The target was an Fe/B12 periplasmic-binding domain-containing protein from a marine sediment metagenome, possibly a single domain of it. Its binding site consisted mostly of loops and mixed aromatic, polar and acidic residues.

Target sequence: MEKRIEAVLSETSSLVENNRPRVLYVVWYKPLWTAGSGTFIDELIQKAGGINIAGDIAGWPQINLETVIEKNPQVIIIGYSQDQPELIQAVRNESTLDQTDAFKNDQIHTIDTDIVSRTGPRIVNALEEMAKIIHPEMFGENVSD

Starting 63-residue minibinder: SRIVREALQAAKEAKSLAELHRYLNRRMKQLQKEAKTSKRAARELQEFIQVFPQALTDFEANQ

Modelled complex:
Amino acid sequence: MEKRIEAVLSETSSLVENNRPRVLYVVWYKPLWTAGSGTFIDELIQKAGGINIAGDIAGWPQINLETVIEKNPQVIIIGYSQDQPELIQAVRNESTLDQTDAFKNDQIHTIDTDIVSRTGPRIVNALEEMAKIIHPEMFGENVSD
Amino acid sequence: SRIVREALQAAKEAKSLAELHRYLNRRMKQLQKEAKTSKRAARELQEFIQVFPQALTDFEANQ
Repeated sequence: MEKRIEAVLSETSSLVENNRPRVLYVVWYKPLWTAGSGTFIDELIQKAGGINIAGDIAGWPQINLETVIEKNPQVIIIGYSQDQPELIQAVRNESTLDQTDAFKNDQIHTIDTDIVSRTGPRIVNALEEMAKIIHPEMFGENVSD
Repeated sequence: SRIVREALQAAKEAKSLAELHRYLNRRMKQLQKEAKTSKRAARELQEFIQVFPQALTDFEANQ
């Protein structure tokens, strides 16, 4: 467990800002809710070697699409439960987000909220999954959806 | 309102973010569907949208 966390951090802790992908985490869409600073999700994004585009706002803010476009995420990660495929399609079908690097490069991913929302042993799995999504070249197989 | 109290109570009772997110998903889907044919449900949907970020913030404060 602890060695698996250290393995990820050994690769990500020294990354300079230009090598940290900008990440948007999606809690819900219409309205668009995300995880900001001080949240467990924000910590996972940072440890996985990304920059949380909402990291300058505390808590769980709603953000508008204009702000998302302005901040231009390179990776979008949709938190979902198994009974929520409509959320994924709603985000993928939002044509105003076509302008973002994430849409242009097909970097729209999902993560099971059960894996990212646990403390204890499962936090290692959440960190590893985020690292694979954010840095696929460093952490193994492609995670394209 | 009832939906506001429910959301804030769900945040206090949730043992994990996953539990709260499952509640969010279930309730949003229900209210969005009902709001298509009910003005009362449309009002409840709007109230839920306004309060749920606070519910998430309260959940984090309790952890």

Every structure, gain, loss and tie described here was a computed estimate, not a measurement. All substitutions were in the binder, and each round was compared with the reference, the best design up to then. The starting design, which met the target through helices 2 and 3, was the first reference.

## Round 1: Lys29 and Leu56

p.Lys29Gln changed a helix 2 residue that grazed target Glu86, and p.Leu56Ile a helix 3 residue resting on target Trp60. With both, predicted affinity fell sharply. No reliable pose emerged. Isoleucine branches near the backbone and may have suited the helix or the tryptophan less well.

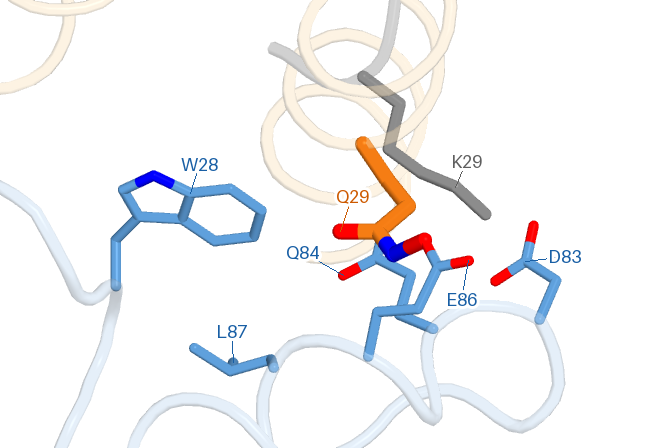
p.Lys29Gln near target Asp83, Gln84 and Glu86, with the old side chain gray, the new one orange and target residues blue. In every panel, a dashed line is a polar contact in that particular model; only those that persist from model to model count as bonds in the text.

## Round 2: Leu24 and Leu56

p.Leu24Phe enlarged a helix 2 residue lying against target Trp28 and Trp33, while p.Leu56Val shortened the one on target Trp60. The variant was predicted to be strongly affinity-lowering. Its placement was uncertain, but losing Leu56 had now twice accompanied a large decline, suggesting that leucine's shape mattered.

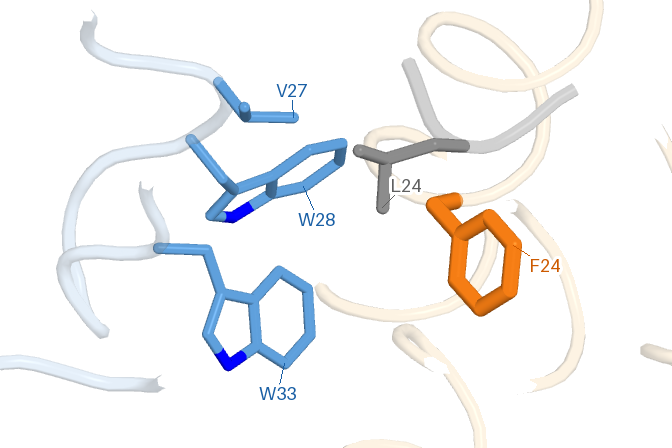
p.Leu24Phe beside target Val27, Trp28 and Trp33.

## Round 3: His21 and Ile49

p.His21Leu replaced a helix 2 residue that touched target Val27 and hydrogen-bonded to its backbone. p.Ile49Lys replaced a helix 3 contact with target Pro31. The pair appeared to have little effect on modelled binding, and the reference stayed. Both new side chains kept their predecessors' packing partners, perhaps explaining the tie, although the hydrogen bond and binder Leu24's tryptophan contacts disappeared.

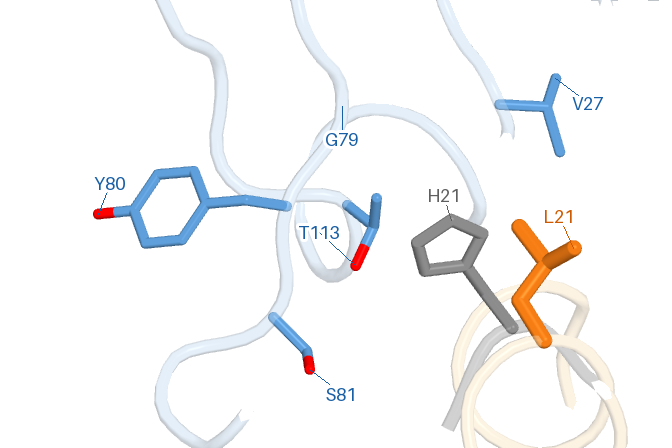
p.His21Leu among target Val27, Gly79, Tyr80 and Thr113.

## Round 4: Gln32 and Glu60

p.Gln32Phe altered a helix 2 residue that skimmed target Trp28 and Lys30, and p.Glu60Lys reversed a helix 3 charge against target Trp60. This binder was predicted to bind much more loosely. It found no dependable pose, leaving the added bulk and the reversed charge both as possible causes.

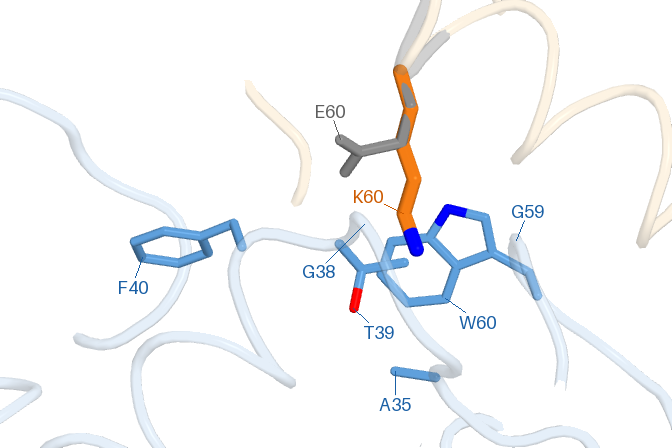
p.Glu60Lys near target Thr39, Phe40 and Trp60, with the variant laid onto the earlier design's pose.

## Round 5: Lys29 and Gln32

p.Lys29Asn and p.Gln32Gly changed residues in light contact with target Glu86 and with target Trp28 and Lys30, respectively. Predicted binding was impaired, and the binder could not be placed reliably. Asparagine and glycine both form helices poorly, so helix 2 may have been destabilized.

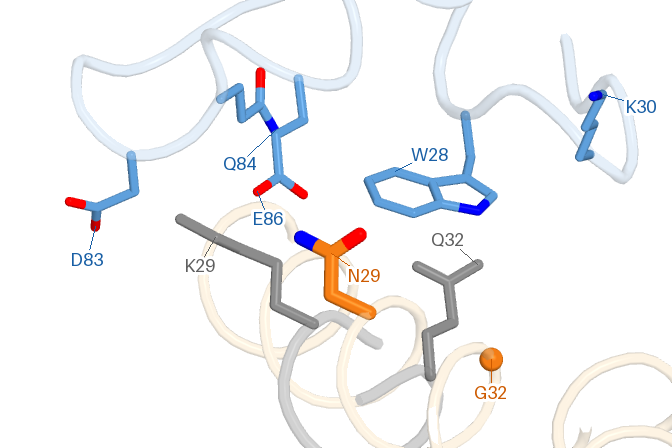
p.Lys29Asn and p.Gln32Gly near target Trp28, Lys30 and Glu86.

## Round 6: Ile49 and Thr57

p.Ile49Glu put an acid where the binder leaned on target Pro31, and p.Thr57Ser trimmed a helix 3 residue at the fringe of target Trp60. With these, expected affinity fell. The pose was unresolved. Since lysine had been tolerated at 49, any harm there probably reflected glutamate's negative charge or shorter nonpolar stem.

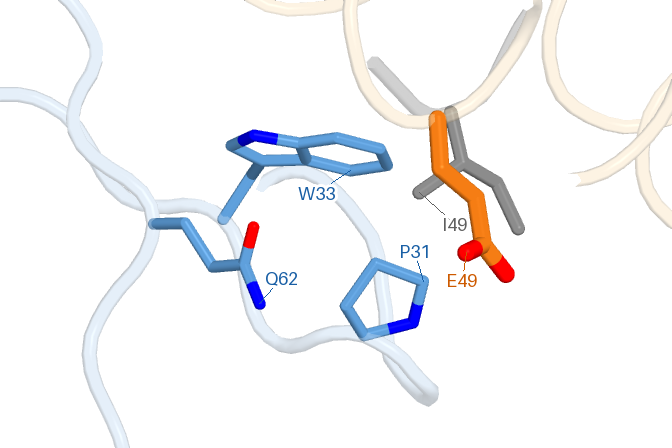
p.Ile49Glu beside target Pro31, Trp33 and Gln62.

## Round 7: Leu17 and Asn25

p.Leu17Phe enlarged a helix 2 residue with no steady target contact. p.Asn25Gln lengthened one on the same helix that lay against target Trp28 and Gln84. The variant was predicted to be affinity-enhancing and became the reference.

Phe17 reached target Trp60 and Val116. Gln25 retained the old contacts and added hydrogen bonds to the backbone of target Gly79 and Ser81, while binder Arg26 gained a salt bridge to target Asp83. Greater reach plausibly helped at both positions, though neither was tested alone.

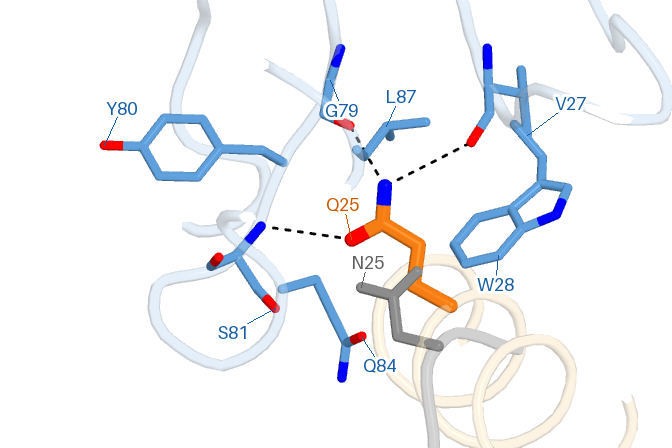
p.Asn25Gln among target Trp28, Gly79, Ser81 and Gln84.

## Round 8: Ala18 and His21

p.Ala18Arg extended a helix 2 residue touching target Asp114. p.His21Leu removed a histidine that now lay against target Gly79 and Thr113, still bonded to the backbone of target Val27. The pair appeared to improve modelled binding and was carried forward.

Arg18 lay along target Tyr80 and Asp114 and formed a salt bridge and backbone hydrogen bond with target Asp112. Leu21 settled on target Gly79 and Tyr80, and binder Ser16 gained a hydrogen bond to target Asp114. A positive charge beside these aspartates was the likelier benefit, since Leu21 had earlier been part of a tie.

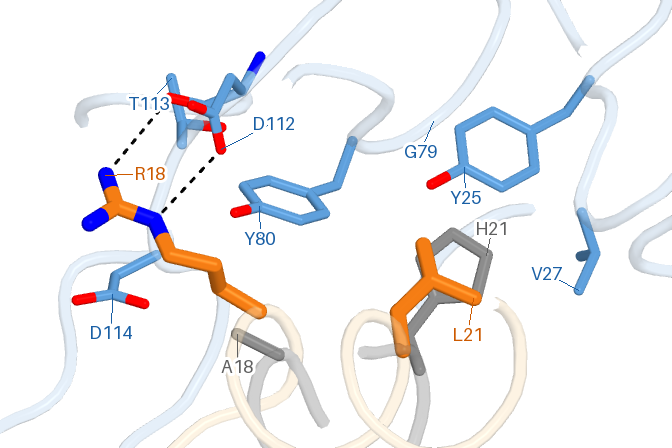
p.Ala18Arg and p.His21Leu near target Gly79, Tyr80, Asp112 and Asp114.

## Round 9: Glu13 and Gln25

p.Glu13Lys reversed a helix 1 charge that brushed target Arg118. p.Gln25Arg replaced the amide bonded to the backbone of target Val27, Gly79 and Tyr80. This binder was predicted to bind far more loosely.

Lys13 made no steady contact, Arg25 kept all but the Tyr80 bond, and binder Arg18 lost its bridge to target Asp112. Repulsion from target Arg118 or crowding at 25 may have contributed, but the contacts hardly explained so large a drop.

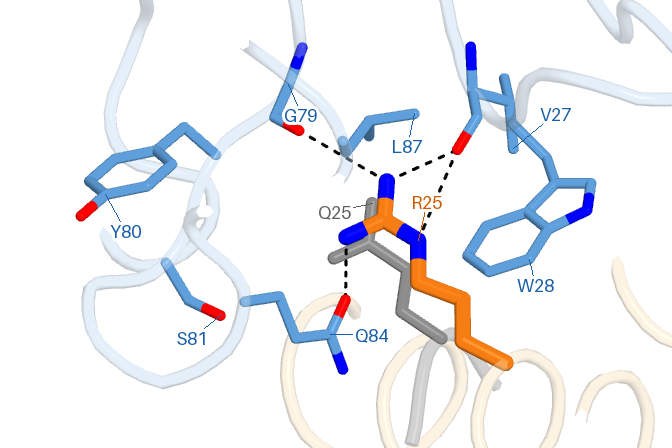
p.Gln25Arg among target Val27, Trp28, Gly79 and Tyr80.

## Round 10: Ala14 and Arg22

p.Ala14Gly changed a loop residue whose backbone bonded to target Arg118. p.Arg22Glu changed a helix 2 residue that touched target Tyr80 and paired with target Asp83. Computed binding was severely impaired, and no credible pose remained. Acid facing acid probably repelled, and glycine may have loosened the loop.

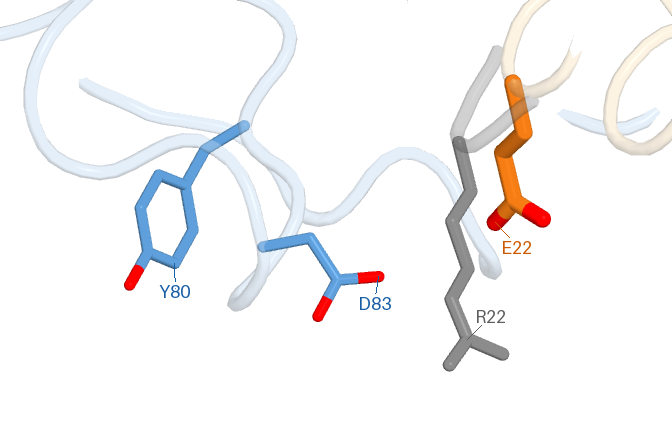
p.Arg22Glu beside target Tyr80 and Asp83.

## Round 11: Arg18 and Gln25

p.Arg18Ala removed the side chain paired with target Asp112, and p.Gln25Leu the amide bonded to the target backbone. With both, predicted affinity dropped steeply. Ala18 touched target Thr113 and Asp114, and Leu25 still lay on target Trp28 and Gln84, but the polar bonds at both positions were gone. Packing alone seemed insufficient.

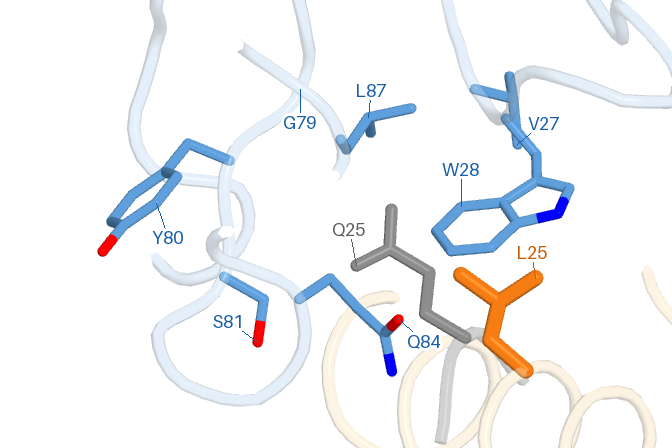
p.Gln25Leu among target Val27, Trp28, Gly79 and Gln84.

## Round 12: Arg18 and Thr57

p.Arg18Ala again removed the partner of target Asp112, this time with p.Thr57Ser at the edge of target Trp60. The variant was predicted to be strongly affinity-lowering. Ser57 kept its glancing contact, whereas Ala18 touched only target Asp114, which also lost its bond to binder Ser16. This pointed to losing arginine as the main cost, even though binder Arg22 picked up a bridge to target Asp114.

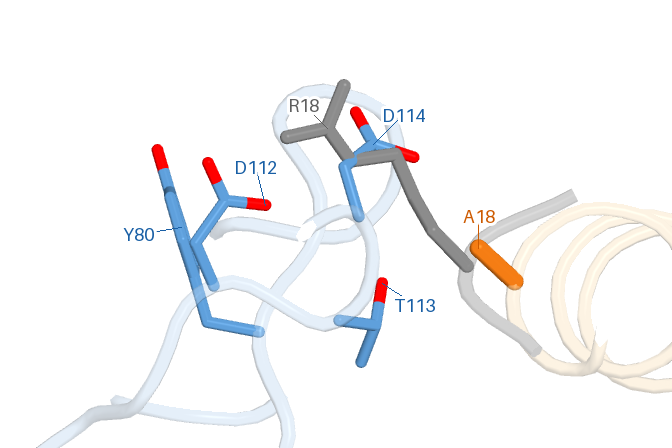
p.Arg18Ala near target Tyr80, Asp112 and Asp114.

## Round 13: Phe17 and Arg26

p.Phe17Pro replaced a residue nestled against target Phe40, Trp60 and Ile115, with a backbone bond to target Val116. p.Arg26Lys changed a helix 2 partner of target Asp83. The pair appeared to impair modelled binding greatly, leaving no trustworthy pose. Lysine kept the charge, so proline, lacking both an aromatic ring and a backbone NH, was the likelier cause.

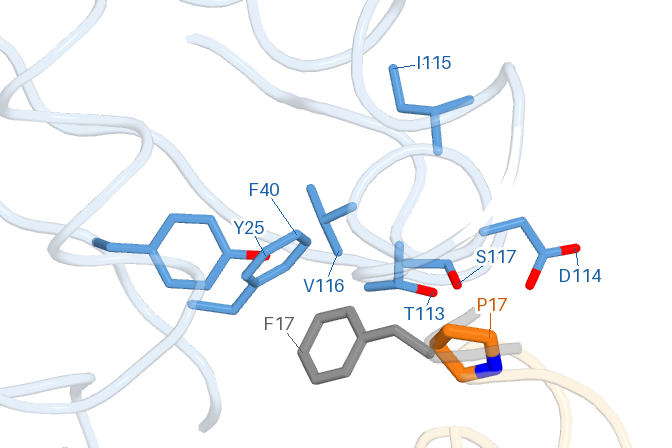
p.Phe17Pro near target Phe40, Ile115 and Val116.

## Round 14: Leu21 and Glu60

p.Leu21Ala cut back the contact with target Gly79 and Tyr80. p.Glu60Ala removed a side chain that lay on target Thr39, Phe40 and Trp60 and hydrogen-bonded to the Phe40 backbone and to Trp60. This binder was predicted to bind much more loosely and had no settled pose. Alanine presumably could neither fill the space nor supply those bonds.

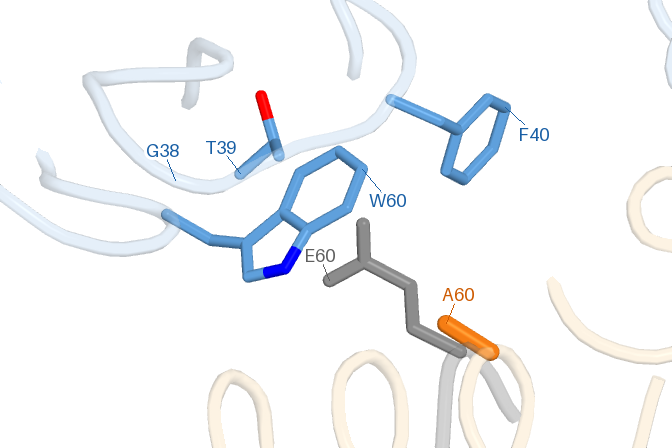
p.Glu60Ala beside target Thr39, Phe40 and Trp60.

## Round 15: Lys29 and Ile49

p.Lys29Ala removed what had become a salt bridge to target Glu86, and p.Ile49Met changed a residue now resting on target Trp33. Predicted binding was improved, and the variant became the reference.

Ala29 only grazed target Trp28 and Gln84, Met49 lay on target Pro31, and binder Arg26 added packing against target Asp83. The lost bridge was apparently dispensable. Alanine's strong helix preference or methionine's flexible reach may have supplied the gain.

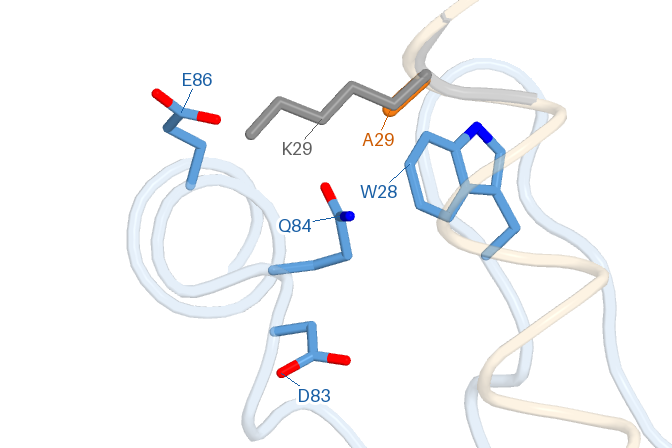
p.Lys29Ala near target Trp28, Gln84 and Glu86.

## Round 16: Phe17 and Gln25

p.Phe17Leu withdrew the ring from target Phe40 and Trp60, and p.Gln25Pro replaced the residue bonded to the backbone of target Val27 and Gly79. With these, expected affinity fell sharply, and docking became uncertain. Proline probably disrupted helix 2, which obscured the separate cost of leucine.

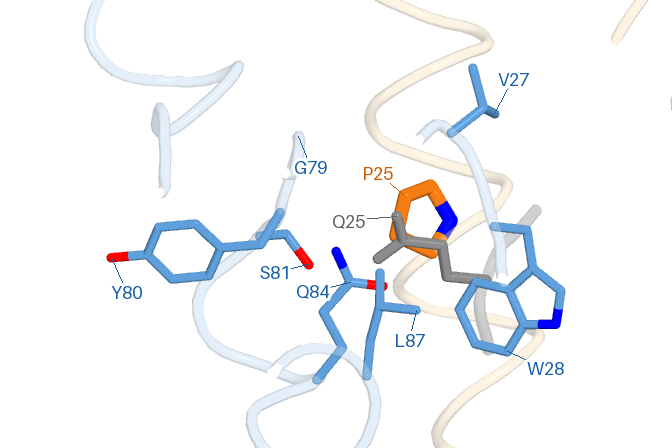
p.Gln25Pro among target Val27, Trp28 and Gly79.

## Round 17: Phe17 and Glu60

p.Phe17Lys and p.Glu60Lys changed two residues that both lay against target Phe40 and Trp60. The variant was predicted to be strongly affinity-lowering, with no reliable placement. Lysine could replace neither phenylalanine's broad ring nor glutamate's hydrogen-bond acceptors, a plausible reason for the loss.

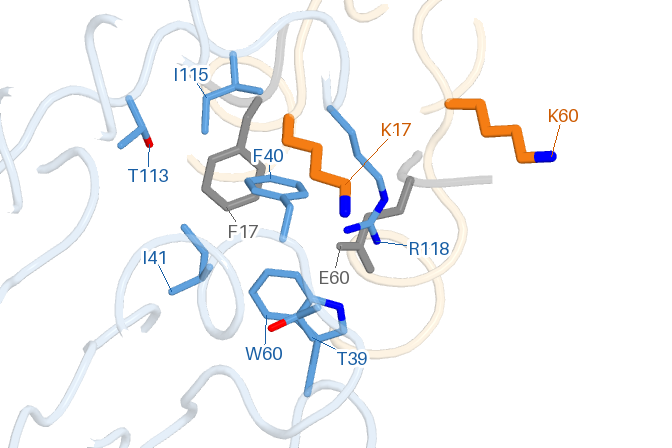
p.Phe17Lys and p.Glu60Lys near target Phe40, Trp60 and Arg118, with the variant laid onto the earlier design's pose.

## Round 18: Lys15 and Leu21

p.Lys15Gln changed a loop residue that skimmed target Val116, and p.Leu21Phe enlarged the residue on target Gly79. The pair appeared to impair modelled binding. Gln15 kept its faint contact, while Phe21 touched target Tyr25, Val27, Trp60 and Tyr80. Broader contact did not explain the decline; the ring may have been too bulky.

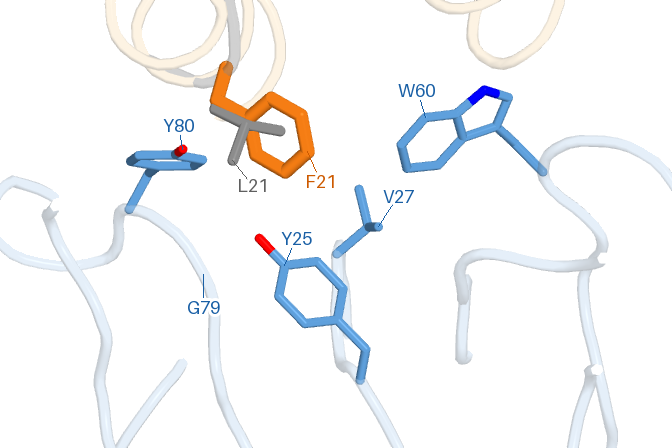
p.Leu21Phe among target Tyr25, Val27, Trp60 and Tyr80.

## What the predictions favored

The best design came from round 15 and carried p.Leu17Phe, p.Ala18Arg, p.His21Leu, p.Asn25Gln, p.Lys29Ala and p.Ile49Met. It was predicted to bind far better than the start, with a well-defined interface.

Final sequence: SRIVREALQAAKEAKSFRELLRYLQRRMAQLQKEAKTSKRAARELQEFMQVFPQALTDFEANQ

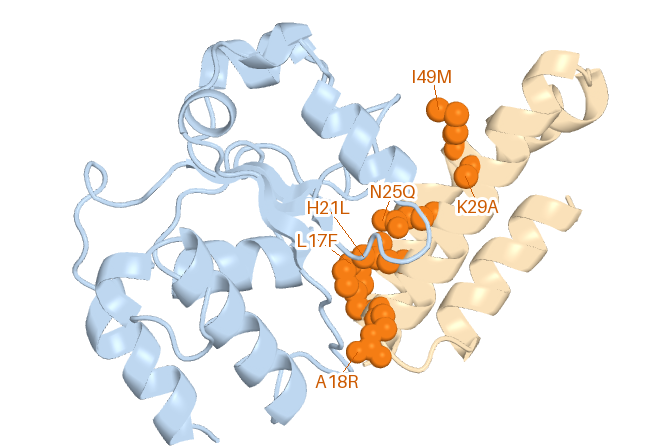
The final complex, with the target pale blue, the binder pale orange and side chains that differ from the start as orange spheres.

Because substitutions came in pairs, individual preferences remained inferences. On helix 2, the predictions favored an aromatic at 17 against target Phe40 and Trp60, a medium-sized hydrophobe at 21 over target Gly79, and glutamine at 25 to bond with the target backbone. They also favored arginines facing the acidic loops: Arg18, finally bridged to target Asp114, and Arg22 and Arg26, bridged to target Asp83. Alanine sufficed at 29.

On helix 3, they favored methionine at 49 on target Pro31, leucine at 56 on target Trp60, and glutamate at 60 bonded to target Phe40 and Trp60. Binder Met28, Phe52 and Pro53, never varied, covered target Trp28 and Trp33.

They argued against proline or glycine in helix 2, acids at 22 or 49, lysine at 17 or 60, isoleucine or valine at 56, phenylalanine at 21, arginine or leucine at 25, and trimming 18, 21 or 60 to alanine.